# Nanobody variants against a DUF2958 domain-containing protein

The target is a DUF2958 domain-containing protein from Pseudomonadota: METLTAPHPTIAHLFDADEWSQLLMNGRIANRVHTDPVPVVKPFTPHADWVWLVAEIHPEDGDTAMGLIDNGQGFPVKGYFRLSDITDPSKPPVYKDLNFHLRPKRPLSEHYADAVKAGAITI

The starting binder is a nanobody, numbered sequentially rather than by an antibody scheme: QLQLVESGGGLVQAGGSLRLSCTASGSTTSMGWFRQGPGKEREFVASIDVSGGSRYYVDSVKGRFTISRDNAKNTLYLQMNSLKSEDTAVYYCAAKDADDRNRFTHWGKGTRVTVSS

In silico complex, binder last:
């Protein structure tokens, strides 16, 4: 199966090339073994209080992501979501945190534990 | 407790300009502007990180509005150019809490902008 080389145009603003490649690689490894990857990007909606941490993308579709999901209601979850769903034009615009790469590298499990304790993603 | 006070609103003709200011009572983190038009929900307009290096805008204002800050004066600005009637709203200054990089938790009382055709 050929490796996806670029994200679909509708989600492309969320990733630079290195981030995209890393997320696909994280997804390939997770298909074979248990992993606890470092989240790579943080999409967010300032007025709708949505925050995501993206740790893996399924290499088969380039759309199914795994990470943390926070809809502002106090119960962040670890799970899967579709990048095309969160960037749907009928939904609030989603931005990329341009400074996320400056945060300390920590595995997803640690971010999840912190988010549950706080009731929100605060990174 | 952090207080945010907006100023600079008023009546302006379409195509005109206004500059909004928001003075904070103390040091702040990331700040932003929101607006609520008549009969509409409050919507995001723009935000700026504490360093001033990262700025975000809703698509409808890109190229027309500029957010900036002067940390020495604890003041946030919004330069609004090429104003349209759809920009008519109460504009609110907001700031994030020191412990949460994502949520706006401090709000001003707003300043009214009316754009006449």
């Amino acid at each position: 199966m050929e490796t996806l080389t670029a994200p679909h145009p509708t989600i492309a603003h969320l990733f630079d090339a290195d981030e995209w490649s890393q997320l696909l690689m994280n997804g390939r490894i997770a298909n074979r073994v248990h992993t606890d990857p470092v989240p790579v990007v943080k999409p967010f909606t300032p007025h709708a209080d949505w925050v995501w941490l993206v740790a893996e993308i399924h290499p088969e579709d380039g759309d199914t992501a795994m990470g943390l999901i926070d809809n502002g209601q106090g119960f962040p979850v670890k799970g899967y979501f579709r990048l095309s769903d969160i960037t749907d034009p009928s939904k609030p615009p989603v931005y990329k945190d341009l400074n996320f790469h400056l945060r300390p590298k920590r595995p997803l499990s640690e971010h999840y534990a912190d988010a549950v304790k706080a009731g929100a993603i605060t990174i | 407790q952090l207080q945010l006070v907006e100023s600079g609103g008023g009546l302006v003709q379409a195509g005109g300009s206004l500059r909004l200011s928001c003075t904070a009572s103390g040091s702040t983190t990331s700040m932003g502007w929101f607006r609520q038009g008549p009969g509409k929900e409050r919507e995001f307009v723009a935000s700026i990180d504490v360093s001033g290096g990262s700025r975000y805008y809703v698509d409808s204002v890109k190229g027309r509005f500029t957010i900036s800050r002067d940390n020495a004066k604890n003041t946030l600005y919004l330069q609004m150019n090429s104003l349209k009637s759809e920009d008519t709203a109460v504009y609110y200054c907001a700031a994030k809490d020191a412990d949460d990089r994502n949520r706006f938790t401090h709000w001003g009382k707003g300043t009214r902008v009316t754009v006449s055709s």

Every structure here is modeled, so each effect on binding is a prediction, not a measurement.

## The CDR3 loop and the CDR2 region

If we swap in R103→F, does the binder hold onto the target any differently? Yes, it is predicted to lose much of its hold. Binder R103 forms a salt bridge with target D70, and with phenylalanine there, no reliable bound arrangement emerges. An uncharged ring cannot pair with a carboxylate, which probably explains the loss.

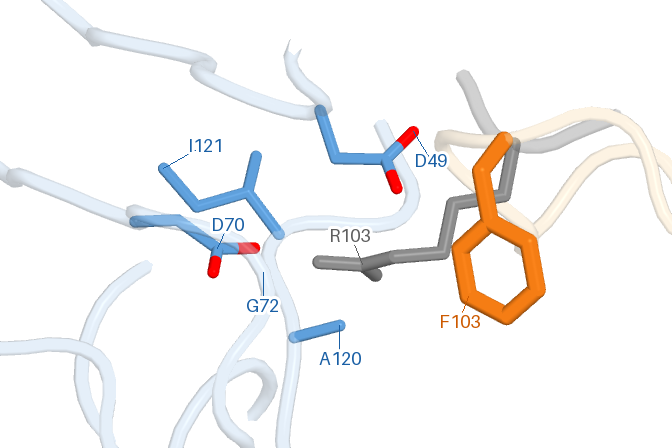
R103→F, overlaid on the earlier pose near target D49, D70 and I121, with the old side chain gray, the new one orange and target residues blue. The close-ups each come from a single predicted structure, whose polar contacts are dashed; only those that persist from model to model count as bonds in the text.

How does Y56→W change binding? It sharply erodes predicted binding. Binder Y56 rests against target F44, Y95 and L98 and hydrogen-bonds to the L98 backbone. The tryptophan variant cannot be placed with confidence. Its larger ring system lacks the hydroxyl and may be unable to reproduce tyrosine's fit.

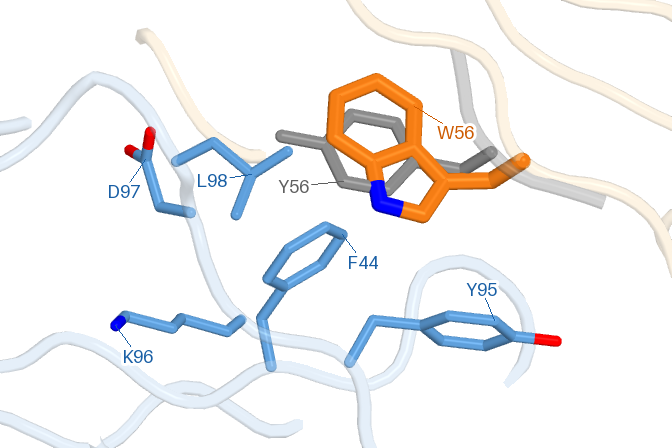
Y56→W beside target F44, Y95 and L98.

With N102→A, is binding tightened or loosened? Greatly loosened, by the look of the model. Binder N102 touches target V51 and hydrogen-bonds to target K42 and the backbone of I121 and I123. Its amide can both donate and accept hydrogen bonds, while alanine's methyl does neither, a likely reason the variant finds no convincing pose.

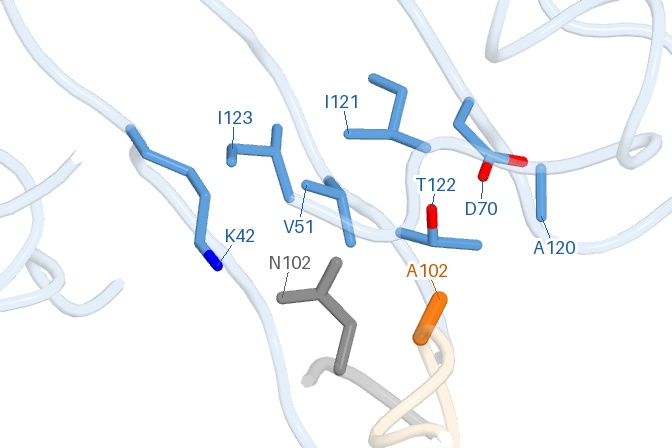
N102→A, overlaid on the earlier pose near target K42, V51, I121 and I123.

Does the binder hold on any differently with N102→K? Yes, its predicted hold is far weaker, and its position on the target becomes uncertain. Lysine is polar, but its side chain cannot accept a hydrogen bond from target K42. It may also repel that residue and overreach the backbone groups that asparagine meets.

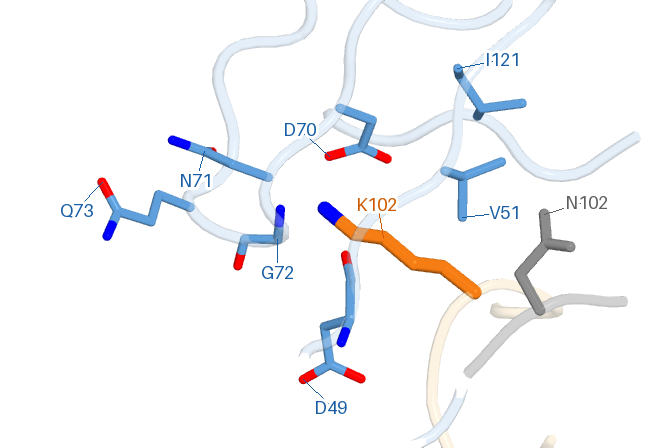
N102→K, overlaid on the earlier pose near target V51, D70 and I121.

What does R55→K do to binding? It boosts predicted binding, and this variant becomes the baseline. Neither residue at binder position 55 keeps a steady contact with the target. Elsewhere, binder R103 now leans on target D49 and hydrogen-bonds to its backbone. The benefit may be indirect, though the contacts do not show how the swap produces it.

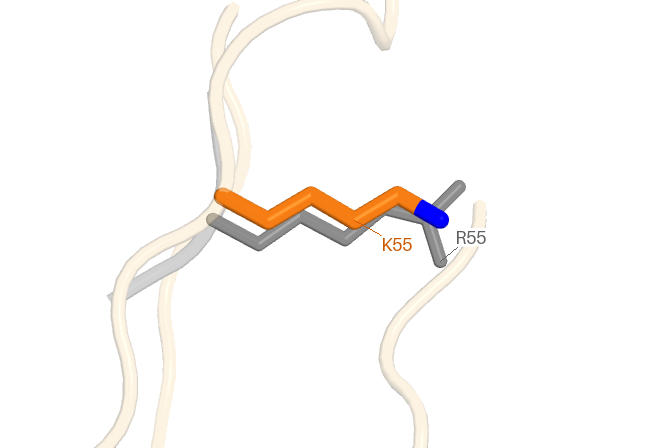
R55→K, with no target residue close enough to be drawn.

Does R101→P tighten or loosen binding? It loosens it severely in the prediction, leaving no trustworthy pose. Binder R101 lies against target I123 and the like-charged target R103, and its backbone hydrogen-bonds to that of target T122. Proline restricts backbone angles and has no amide hydrogen, so it may distort the loop that also carries binder N102 and R103.

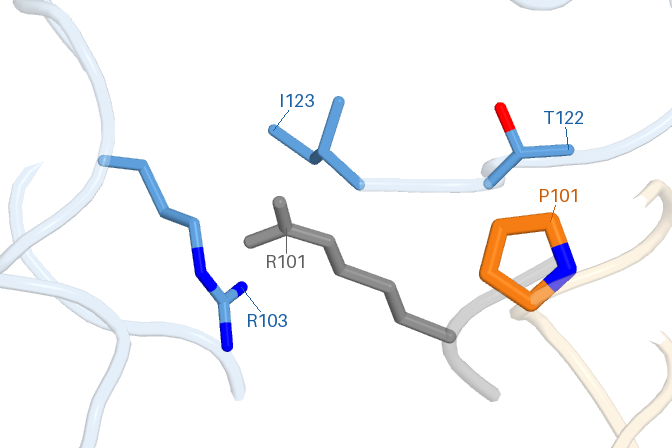
R101→P, overlaid on the earlier pose near target R103, T122 and I123.

## Around target L98 and N99

If we swap in D49→S, does the binder's hold change? Yes, it is predicted to be much weaker. Binder D49 hydrogen-bonds to target N99, which serine hardly reaches. Binder Y56 gains a hydrogen bond to the target K96 backbone, apparently too little to compensate. Aspartate's extra length and charged oxygens probably make it the better partner for the target's asparagine.

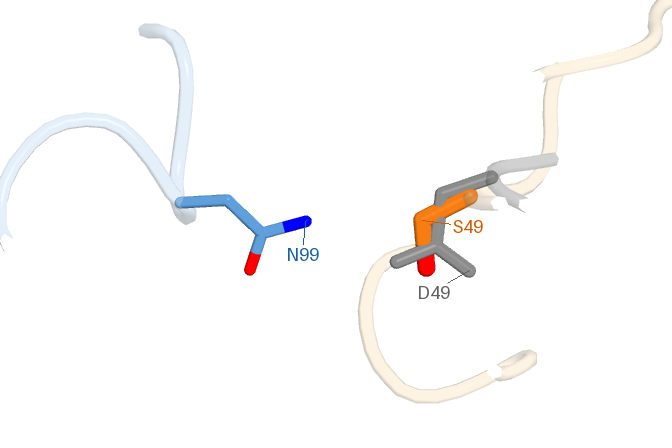
D49→S beside target N99.

How does S54→D affect binding? It erodes predicted binding heavily. Both serine and aspartate at binder position 54 touch target L98 and hydrogen-bond to target N99, so the contacts do not explain the drop. Extra bulk, or the cost of partly burying a charge beside leucine, could be responsible.

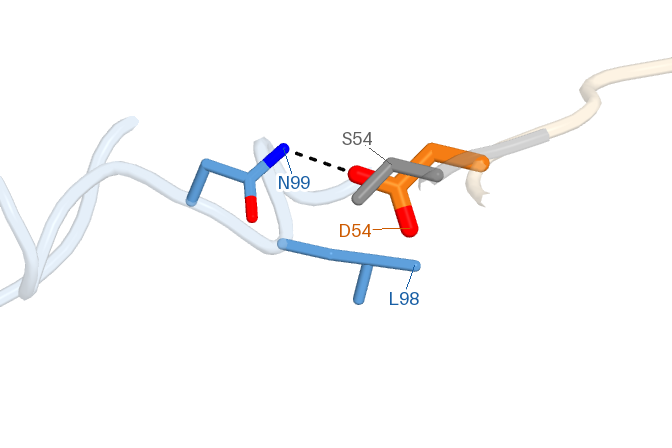
S54→D beside target L98 and N99.

## CDR3 and the target's C-terminal end

With T105→K, is binding tighter or looser? Tighter, according to the model, so K105 joins K55 in the baseline. Neither threonine nor lysine at this binder position makes a lasting contact with the target, which leaves the gain unexplained. An effect on loop shape or overall charge is possible.

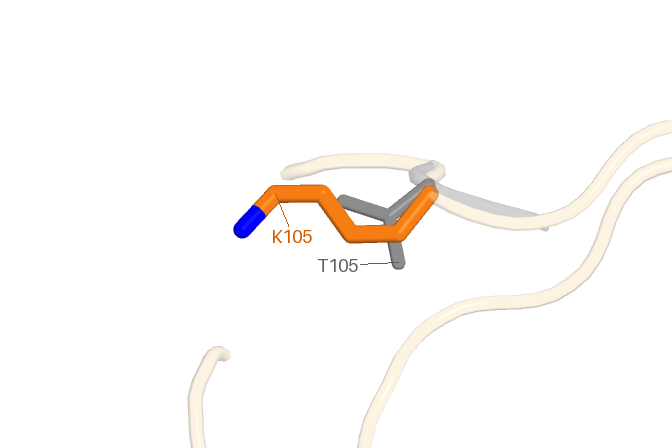
T105→K, with no target residue close enough to be drawn.

Does the D100→E variant hold onto the target any differently? Yes, it loses much of its predicted hold. Binder D100 sits against target T122, whereas glutamate finds no steady partner, and the backbone hydrogen bond between binder R101 and target T122 also disappears. The charge is unchanged, so the extra methylene probably unsettles this stretch of the loop.

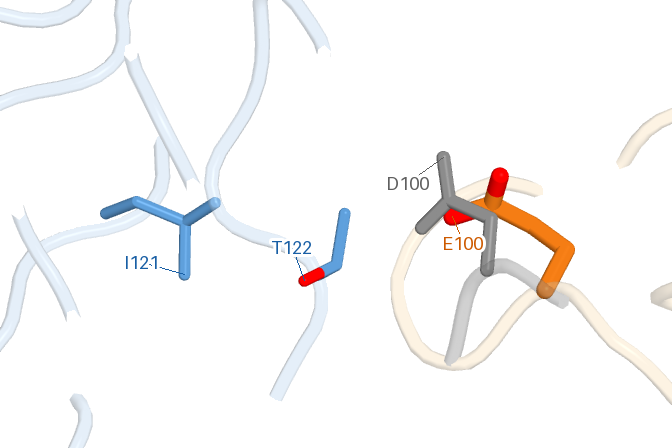
D100→E beside target I121 and T122.

How does R101→I change binding? It leaves predicted binding about as it is, and the baseline keeps arginine. Isoleucine retains the contact with target I123, rests on target T122 and removes the positive charge near target R103. However, the backbone hydrogen bond to T122 is no longer seen, and binder D100 loses its contact there. These changes may offset one another. The result also suggests that proline's trouble goes beyond a missing hydrogen bond.

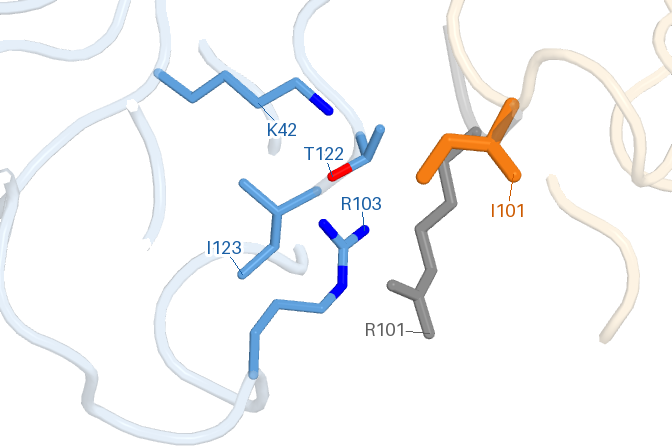
R101→I beside target R103, T122 and I123.

## Target F44 and its surroundings

Is binding tightened or loosened by S54→M? Loosened a great deal, the model suggests. Methionine lies against target L98 and N99 but gives up serine's hydrogen bond to N99. Since aspartate keeps that bond and also fares poorly, the shared problem may be a side chain too large for this spot. Binder Y56 gains a hydrogen bond to the target K96 backbone without rescuing the variant.

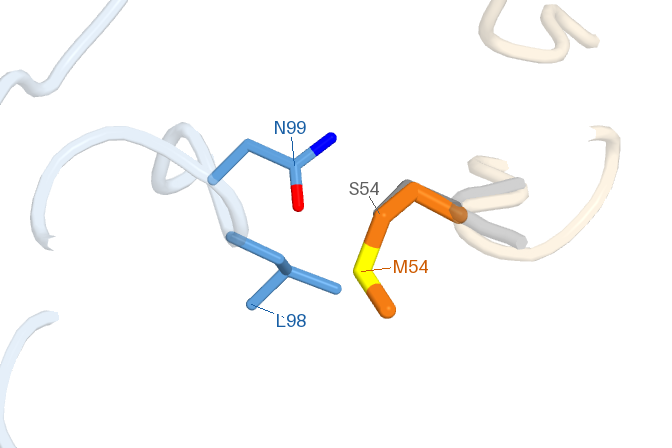
S54→M beside target L98 and N99.

If we swap in Y56→F, does the binder hold on differently? Yes, its computed hold is far weaker. The ring still meets target F44 and Y95, but both the packing and the backbone hydrogen bond with target L98 are gone. Binder F44 also loses contact with target H47. Only a hydroxyl separates the two side chains, which points to that group as an anchor.

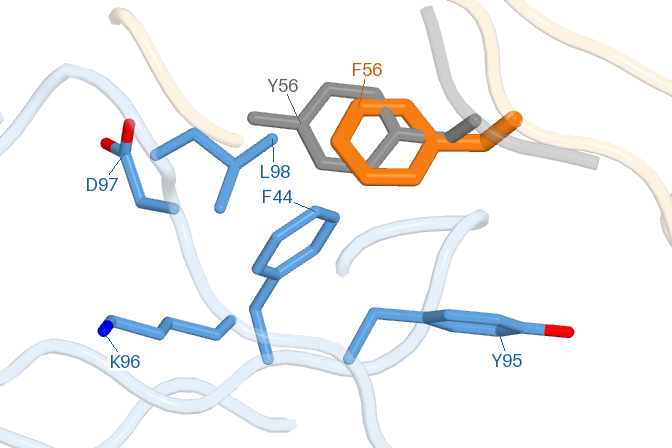
Y56→F beside target F44, Y95 and L98.

What does N102→Y do to binding? It strongly erodes predicted binding, and no dependable pose remains. Tyrosine can form hydrogen bonds, but its bulky ring probably cannot fit where asparagine links target K42 with the I121 and I123 backbone. Together with alanine and lysine, it suggests that this position needs both the size and the chemistry of a short amide.

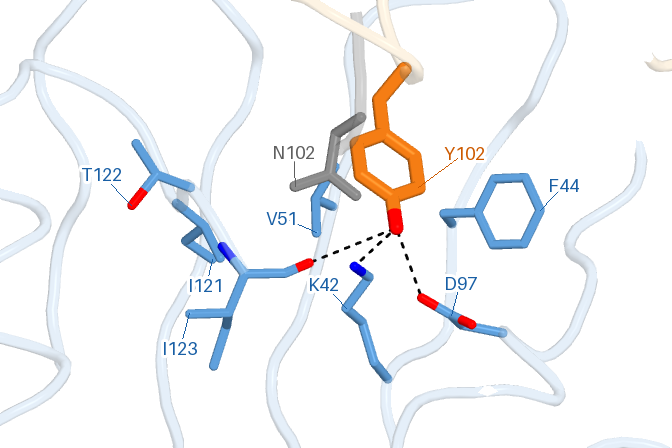
N102→Y beside target K42, V51, I121 and I123.

With D49→S on the baseline that now includes K105, is binding tightened or loosened? Again it is greatly loosened in the prediction. Serine only grazes target N99 where aspartate makes a hydrogen bond, and binder Y56 again picks up a bond to the target K96 backbone. The apparent need for aspartate holds in both backgrounds.

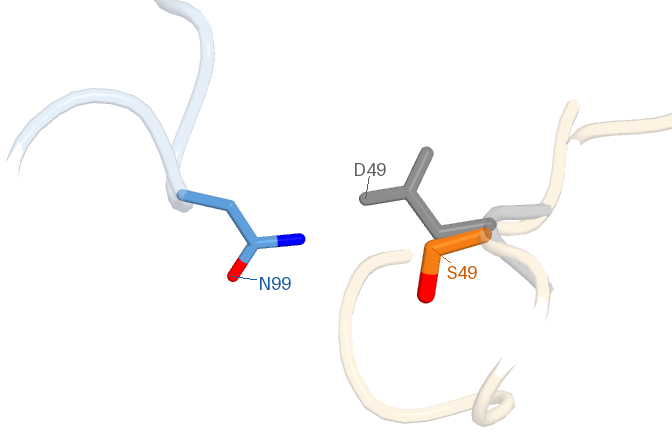
D49→S beside target N99.

Does Y56→L alter the binder's hold? Yes, it is expected to hold on far less well. Like phenylalanine, leucine keeps contact with target F44 and Y95 but neither touches target L98 nor bonds to its backbone. Hydrophobic contact alone seems insufficient here, and tyrosine's ring probably also serves to position its hydroxyl.

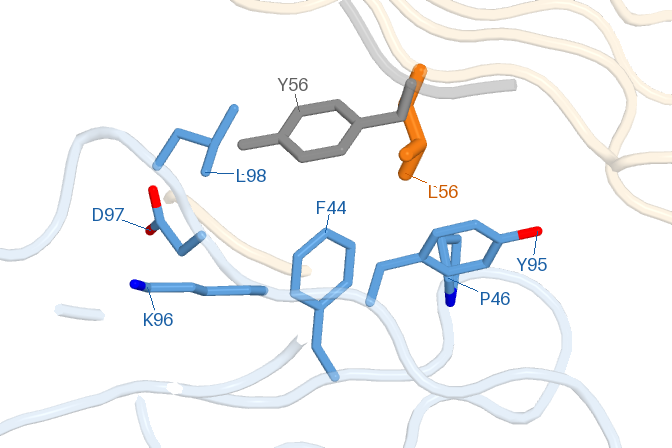
Y56→L beside target F44, Y95 and L98.

How does S54→A change binding? It boosts predicted binding, and A54 enters the baseline. Alanine stays against target L98 while giving up the hydrogen bond to target N99, and binder R103 stops packing against target D49. No new contact explains the gain. Given the aspartate and methionine results, a small side chain seems to matter more than that bond, and a methyl may suit the neighboring leucine better than a hydroxyl does.

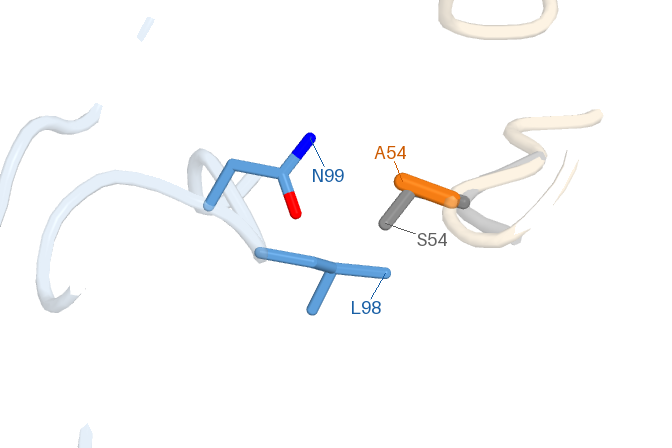
S54→A beside target L98 and N99.

## The whole interface

The best design carries R55→K, T105→K and S54→A. It has a confidently modeled interface and is predicted to bind far better than the start.

Its sequence is: QLQLVESGGGLVQAGGSLRLSCTASGSTTSMGWFRQGPGKEREFVASIDVSGGAKYYVDSVKGRFTISRDNAKNTLYLQMNSLKSEDTAVYYCAAKDADDRNRFKHWGKGTRVTVSS

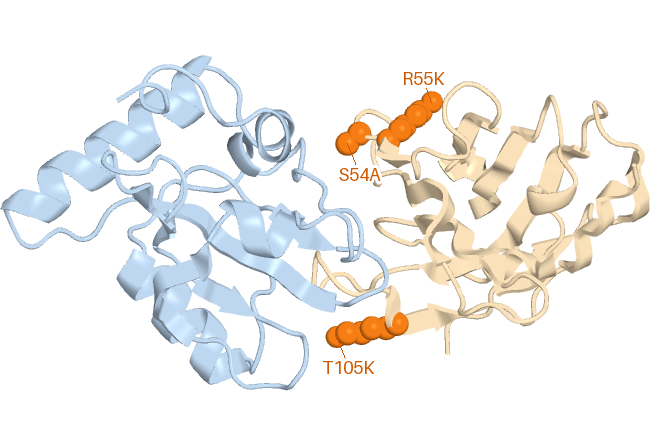
The final complex, with the target pale blue, the binder pale orange and the side chains from S54→A, R55→K and T105→K as orange spheres.

What does this target want from a binder? In CDR3, the predictions favor precise polar contacts: asparagine at binder position 102 to meet target K42 and the C-terminal backbone, arginine at 103 to pair with target D70, and aspartate over the longer glutamate at 100. Binder position 101 accepts arginine or isoleucine.

Along the target loop from Y95 to N99, they favor tyrosine at binder position 56, for both its ring and its hydroxyl, aspartate at 49 to reach target N99, and a small residue at 54, preferably alanine, against target L98. Binder F34 and F44 add aromatic packing around target P46, and the binder Y57 backbone bonds to target Y95, though no variant tests these positions. Lysine is favored at binder positions 55 and 105 despite making no steady contact.

The predictions argue against proline at binder position 101, larger side chains at 54, and swaps that sacrifice the polar contacts of binder D49, Y56, N102 or R103, even one as modest as tyrosine to phenylalanine.